# Designing a nanobody against a NADAR domain-containing protein

Our target is a NADAR domain-containing protein, possibly just one domain of it: MSEAEQQRFTFFWQAHSPFSQWHPSDFTVDGVRYVCAEQYMMAGKARLFGDNEALASILSSKSPKTHKALGRKVRDFDNTRWEKARERIVYEGNRAKFTQSPELLKALLATAGTELVEASPVDRIWGVGLDEEDPRILHPAKWRGLNLLGKVLTKLREDLLAEGVTEASSAES

Our starting nanobody, numbered sequentially along the chain, is: DVQLVESGGGLVQPGGSLRLSCAASESIFGFKLMAWYRQGPGEQRELVAVISSKGNTDYADSVKGRFTISRDNAKNMVYLLMSNLRPEDTAVYYCNRVQSEPWGQGTQVTVSS

In silico complex, binder last:
Amino acid sequence: MSEAEQQRFTFFWQAHSPFSQWHPSDFTVDGVRYVCAEQYMMAGKARLFGDNEALASILSSKSPKTHKALGRKVRDFDNTRWEKARERIVYEGNRAKFTQSPELLKALLATAGTELVEASPVDRIWGVGLDEEDPRILHPAKWRGLNLLGKVLTKLREDLLAEGVTEASSAES
Amino acid sequence: DVQLVESGGGLVQPGGSLRLSCAASESIFGFKLMAWYRQGPGEQRELVAVISSKGNTDYADSVKGRFTISRDNAKNMVYLLMSNLRPEDTAVYYCNRVQSEPWGQGTQVTVSS
């Protein structure tokens, strides 16, 4: 295992982290306001499957716990369709979240040079299925989850950097 | 600023043993992962062994079965017991919190036939 550089990972988990889907964040996409990235993701799920009742309930709630619970009840759910769309939906929501808040943008850009990793011991899709206290978290071959949220956020950061986005350059775009 | 001081290195014949110690200037109980790294001549620093605050461990394949990391939170100490040493284990050994700076001076281990 090559250990060429010190800070190869930015670990995050739970709502206190700016990178969590549950972190309070006010942003707007296509004229609709959201209070966190989880709300955007669950609204996107409801839209994908045409469940307008779930959509209305998700948009009227301010709680990420409620957003997640409502997302589980989306009618006509098809896992294959969800798996094909979910990363794009999460990327779109997080792009709005991080570009519409100077503080969150600064936090994301400050992780440059690392891979973002959701150190959740329970989430094997969006996280790695290991918390920060598990030594195996240092070795991607030993991860127990896909780290899709970490991958989406890392890609978003790289896309923004490639576009020349910085705190100093925000006035130009 | 936590200072970490490594000790216990020395010259040893192949097959020998050494116990490295890492003393912290303040409590390590709240630190999550602590690790030993090593840097051989002309090489990059590499992770050797990791231990969590709860005692869970992981090792580089090259040392698995020969090295044992341990941690004494009450004494603010981290240890590396090295057995069956080989010339390839020759390096400066460093103790640190995972992904943290700064580094201490390290302790030299030389395994010479």

All the structures and binding effects here come from computation, not from experiment.

## Round 1: V50->K/D58->N

We begin in the nanobody's CDR2. V50 rests against the target's P135 and L138, while D58 forms a hydrogen bond with target H139 and a salt bridge with K142.

The variant is a far poorer predicted binder, so we keep the starting design. No reliable binding pose emerges. Lysine probably brings too much length and charge to a nonpolar patch, and asparagine cannot keep the salt bridge; either could be responsible.

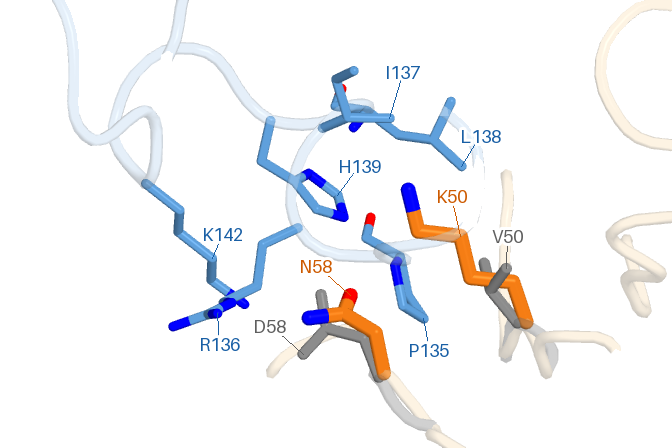
V50->K/D58->N on the earlier design's pose, with old side chains gray, new ones orange, and target residues, including P135, L138, H139 and K142, blue. Only one of the repeated predictions is pictured each time, with dashes for its possible hydrogen bonds; a bond that most other predictions lack is treated as absent in the text.

## Round 2: N56->A/E101->T

Next, N56 in CDR2 lies against the target's P135, whereas E101 in CDR3 has no consistent partner on the target.

These mutations are predicted to be about neutral, and we leave them behind. Alanine still touches P135, and threonine finds no lasting contact, which suggests that neither original side chain is essential.

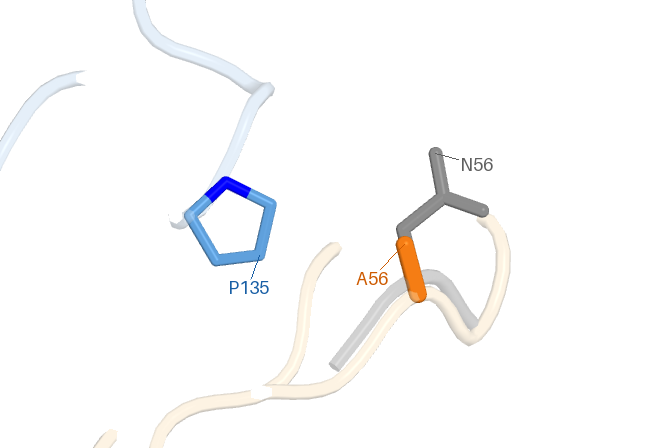
N56->A beside target P135.

## Round 3: L33->R/S53->G

In CDR1, L33 sits against the target's E133, P135 and L138. In CDR2, S53 hydrogen-bonds to E133 through both backbone and side chain.

The pair is predicted to be strongly deleterious and is dropped. The nanobody can no longer be placed with confidence. Arginine may suit the proline and leucine surface poorly, while glycine removes a bonding hydroxyl.

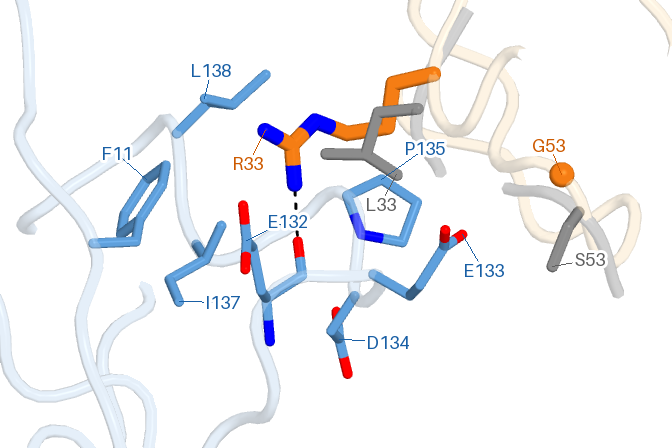
L33->R/S53->G with target E133, P135 and L138.

## Round 4: K32->R/D58->T

K32 in CDR1 lies along the target's E132 and E133, forming a salt bridge with E132. Binder D58, remember, pairs with target H139 and K142.

We get a much poorer predicted binder, with no dependable pose. Arginine keeps the positive charge, so losing the aspartate is the tempting explanation, but we cannot separate that from arginine's different shape.

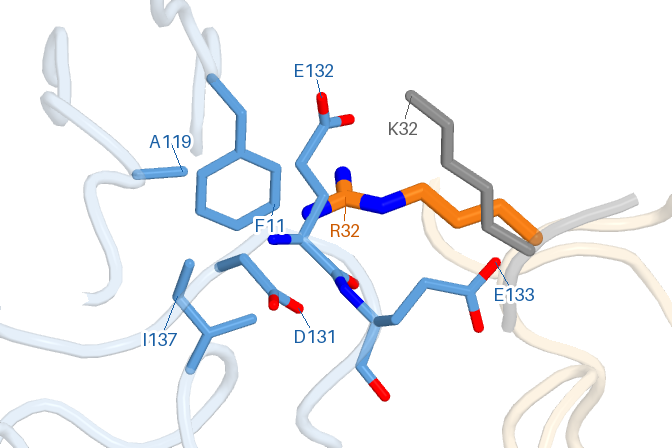
K32->R on the earlier pose, near target E132 and E133.

## Round 5: K32->D/S53->Y

Here both binder residues face the target's glutamates: K32 pairs with E132, and S53 bonds to E133.

Again the change is predicted to be highly deleterious, and the starting design remains the running best. With the pose uncertain, we can only infer that aspartate repels the acidic patch or that tyrosine crowds it.

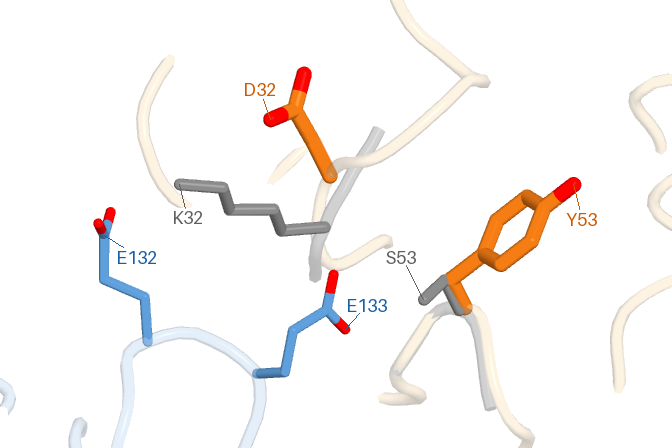
K32->D/S53->Y on the earlier pose, beside target E132 and E133.

## Round 6: S52->G/T57->S

Now take two CDR2 residues on the fringe of the contact. S52 only grazes the target's E133, and T57 only grazes its P135.

This variant is a better predicted binder and becomes the running best. G52 brushes E133 and P135, S57 brushes P135, and binder S53 loses its backbone hydrogen bond to E133. Those contacts don't explain the gain. Perhaps smaller residues let the loop settle more comfortably, but we cannot credit either mutation alone.

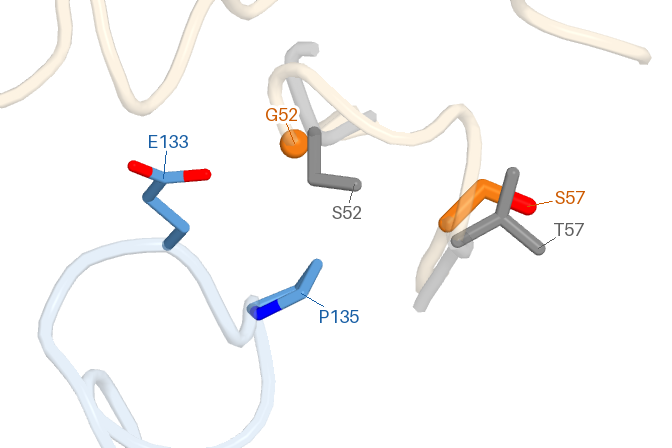
S52->G/T57->S with target E133 and P135.

## Round 7: V50->T/S57->P

We build on that design, where binder V50 touches the target's P135 and L138, and the new S57 just reaches P135.

Together the mutations are predicted to be beneficial, so we carry both forward. T50 keeps the contact with P135 but not L138, and P57 still only skims P135. Binder D58 now leans on P135 too, and regains the hydrogen bond to target H139 that it had at the start. Threonine is about valine's size, and proline restricts the backbone, so the pair may help hold D58 in place.

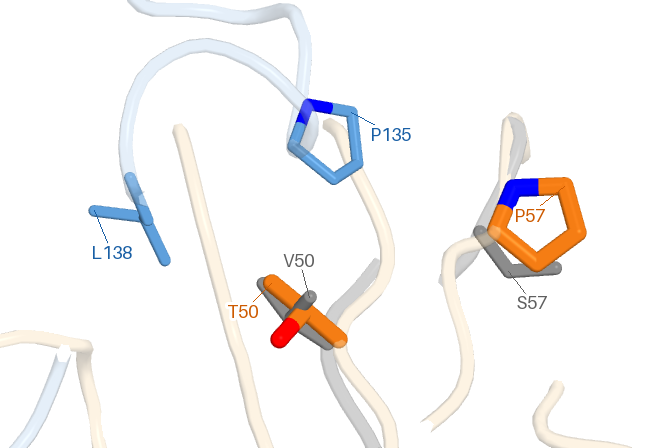
V50->T/S57->P with target P135 and L138.

## Round 8: L33->K/T50->W

The binder's L33 and T50 both meet the target's P135, and L33 also touches E133 and L138.

The result is a far poorer predicted binder than the running best, and we discard it. No clear pose forms. Plausibly, lysine puts charge against a nonpolar surface, or tryptophan needs more room than threonine leaves.

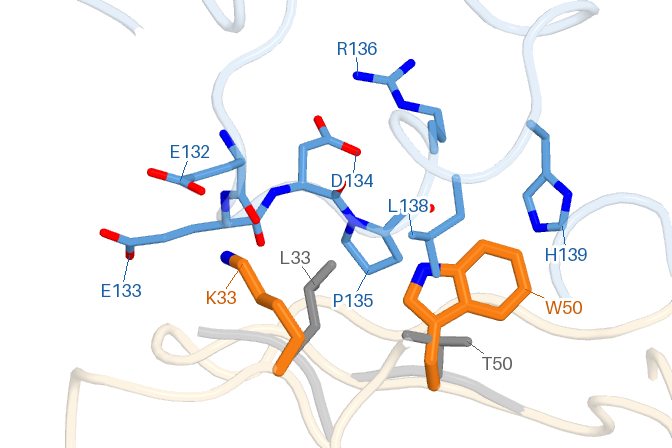
L33->K/T50->W on the earlier pose, around target E133, P135 and L138.

## Round 9: L33->F/D58->H

Binder L33 covers the target's E133, P135 and L138, while D58 engages its P135, H139 and K142. Each now becomes a ring.

That is predicted to be strongly deleterious, and the placement is unreliable. Phenylalanine is still hydrophobic but may be the wrong shape, and histidine lacks the negative charge that complements K142.

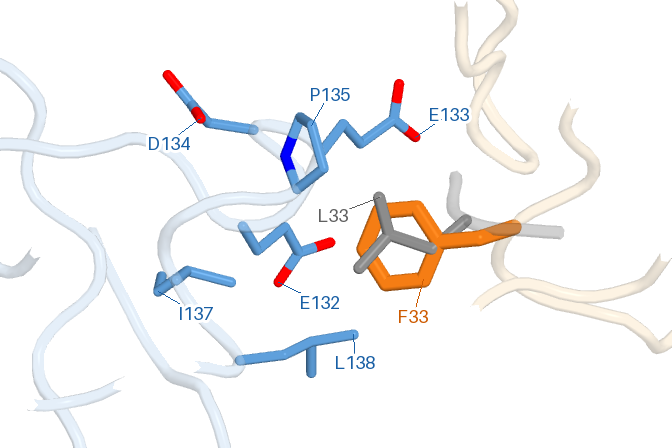
L33->F among target E133, P135 and L138.

## Round 10: T50->R/I51->P

These are neighbors in CDR2. T50 presses on the target's P135, which I51 hardly reaches.

The variant is a much poorer predicted binder, without a trustworthy pose. Arginine may be too large here. Proline also removes a backbone hydrogen-bond donor and could distort the strand leading into the loop.

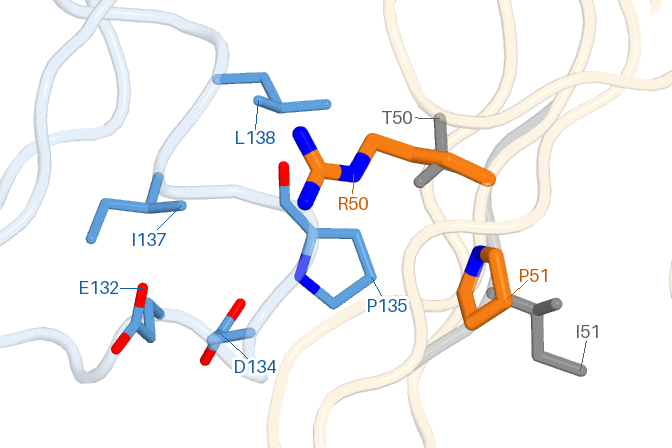
T50->R/I51->P on the earlier pose, near target P135 and L138.

## Round 11: V98->F/Q99->F

Let's move to CDR3. V98 touches the target's L138. In the running best, Q99 lies against target R8, bonds to it through its own backbone, and hydrogen-bonds to the backbone of target F9.

The double phenylalanine is predicted to be severely deleterious. We have no convincing pose to inspect, but the rings may crowd the interface, and phenylalanine cannot replace glutamine's side-chain hydrogen bond.

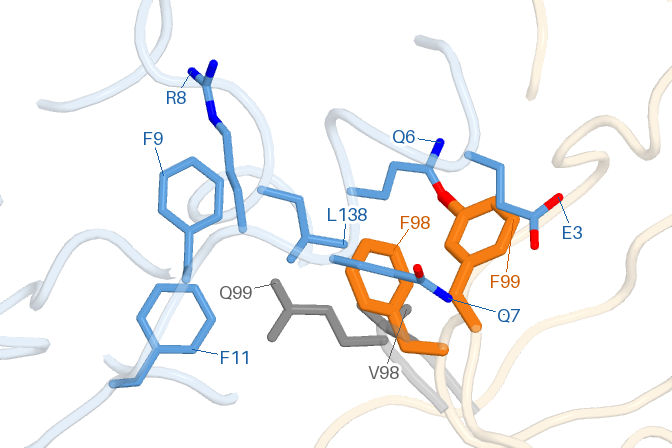
V98->F/Q99->F with target R8, F9 and L138.

## Round 12: G52->I/V98->T

G52 in CDR2 lightly touches the target's E133 and P135, and V98 in CDR3 sits on its L138.

This too is a far poorer predicted binder, and its pose is unresolved. Isoleucine may not fit where glycine sits, or threonine's hydroxyl may be unwelcome beside a leucine.

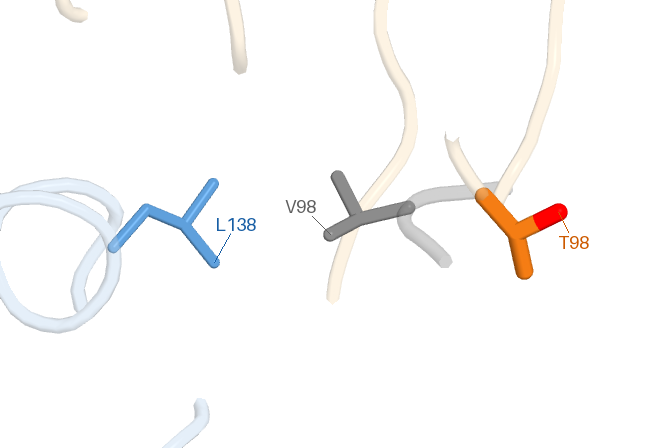
V98->T on the earlier pose, beside target L138.

## Round 13: T50->I/G52->W

Within CDR2, T50 contacts the target's P135, while G52 passes close to P135 and E133.

The combination is predicted to be highly deleterious, leaving no well-defined complex. Tryptophan's bulk is the likelier cause, since isoleucine resembles the valine that position 50 tolerates, but neither mutation is tested alone.

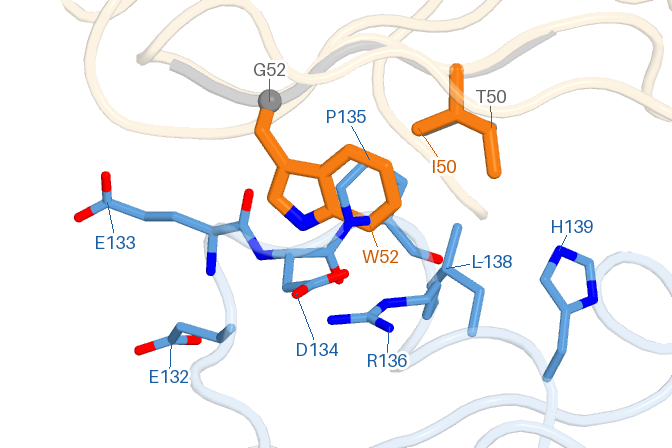
T50->I/G52->W on the earlier pose, near target E133, P135 and L138.

## Round 14: S53->K/Q99->M

Binder S53 hydrogen-bonds to the target's E133, and binder Q99 to the target's R8 and F9.

We get a poorer predicted binder, though the drop is less severe than in the previous round. K53 lies against E133 without forming a salt bridge. M99 rests on target F9 and F11, with glutamine's hydrogen bonds gone. It seems that simple packing does not make up for well-aimed polar contacts.

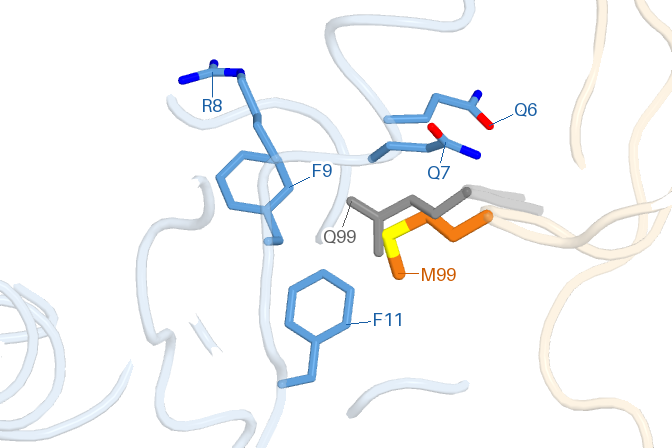
Q99->M with target R8, F9 and F11.

## Round 15: L33->Y/Q99->V

Back on the running best, L33 meets the target's E133, P135 and L138, and Q99 holds the target strand at R8 and F9.

These mutations are predicted to be strongly deleterious. The nanobody shifts: Y33 touches P135 and L138 and bonds to the backbone of target E132, but V99 only grazes target M1, A4 and Q7. Binder V98 also leaves L138. The new hydrogen bond apparently cannot offset the lost CDR3 contacts.

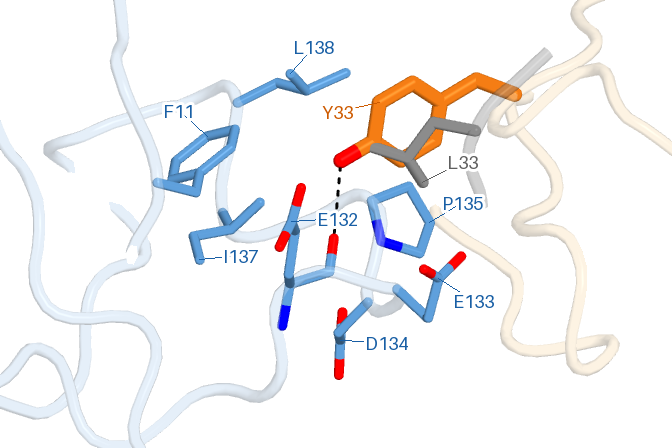
L33->Y with target E132, P135 and L138.

## Round 16: L33->D/S53->Y

The binder's L33 and S53 share the target's E133, with L33 extending over P135 and L138.

Here we have a far poorer predicted binder that finds no settled pose. Aspartate probably sacrifices hydrophobic contact while bringing negative charge near E133. Tyrosine at 53 appears in round 5 as well, but never by itself.

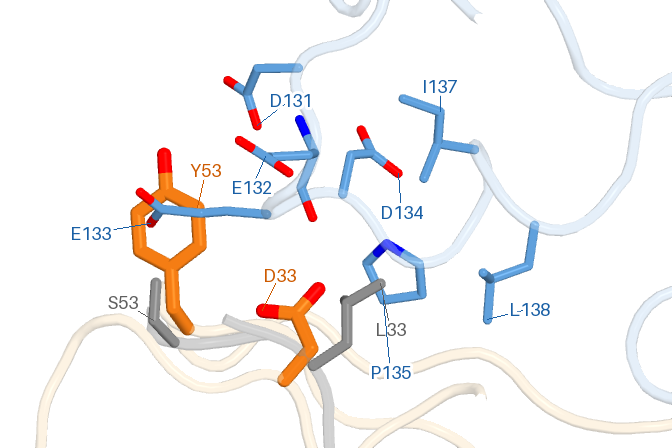
L33->D/S53->Y on the earlier pose, around target E133, P135 and L138.

## Round 17: G52->Y/D58->N

Binder G52 skims the target's E133 and P135. D58 touches P135 and bonds to target H139 and K142.

The pair is predicted to be severely deleterious, so the running best stands. No credible pose is available, but the likely reasons are familiar: bulk at 52 and lost charge at 58.

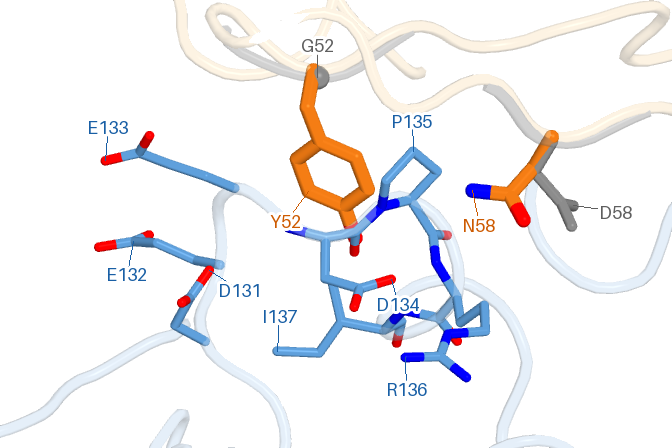
G52->Y/D58->N on the earlier pose, near target E133 and P135.

## The design with V50->T/S52->G/T57->P

The best design overall comes from round 7, and it is a far better predicted binder than the start, with a confidently modelled interface. It keeps G52 from round 6, and position 57 reaches proline by way of serine.

Its sequence is: DVQLVESGGGLVQPGGSLRLSCAASESIFGFKLMAWYRQGPGEQRELVATIGSKGNPDYADSVKGRFTISRDNAKNMVYLLMSNLRPEDTAVYYCNRVQSEPWGQGTQVTVSS

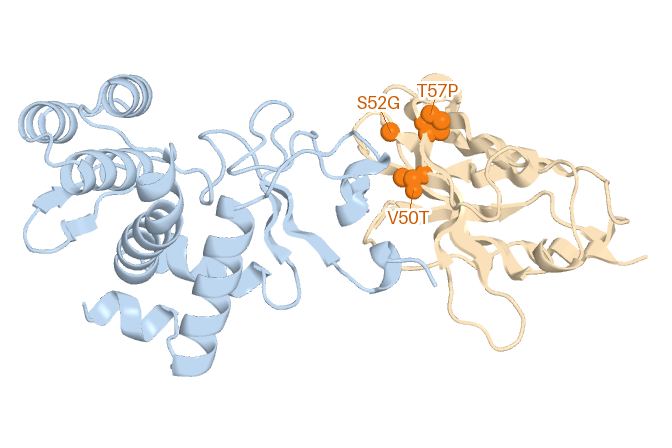
The whole final complex, with the target pale blue, the binder pale orange, and the side chains that differ from the start as orange spheres.

So what does this target want? The predictions favor a binder that surrounds the target's P135 and L138 with modestly sized side chains: leucine at 33, threonine or valine at 50, and valine at 98. On either side they favor complementary polar groups, with K32 facing target E132, S53 bonding to E133, and D58 meeting H139 and K142. Farther off, binder Q99 hydrogen-bonds to the target strand at R8 and F9, and framework Y37 rests on target E5.

The predicted gains come from compact CDR2 residues, ending with glycine at 52 and proline at 57 alongside T50. The predictions disfavor variants with bulk at 50 or 52, charges or rings at 33, or replacements for the polar partners at 32, 53, 58 and 99. Because the mutations always come in pairs, take these as patterns across variants rather than verdicts on single residues.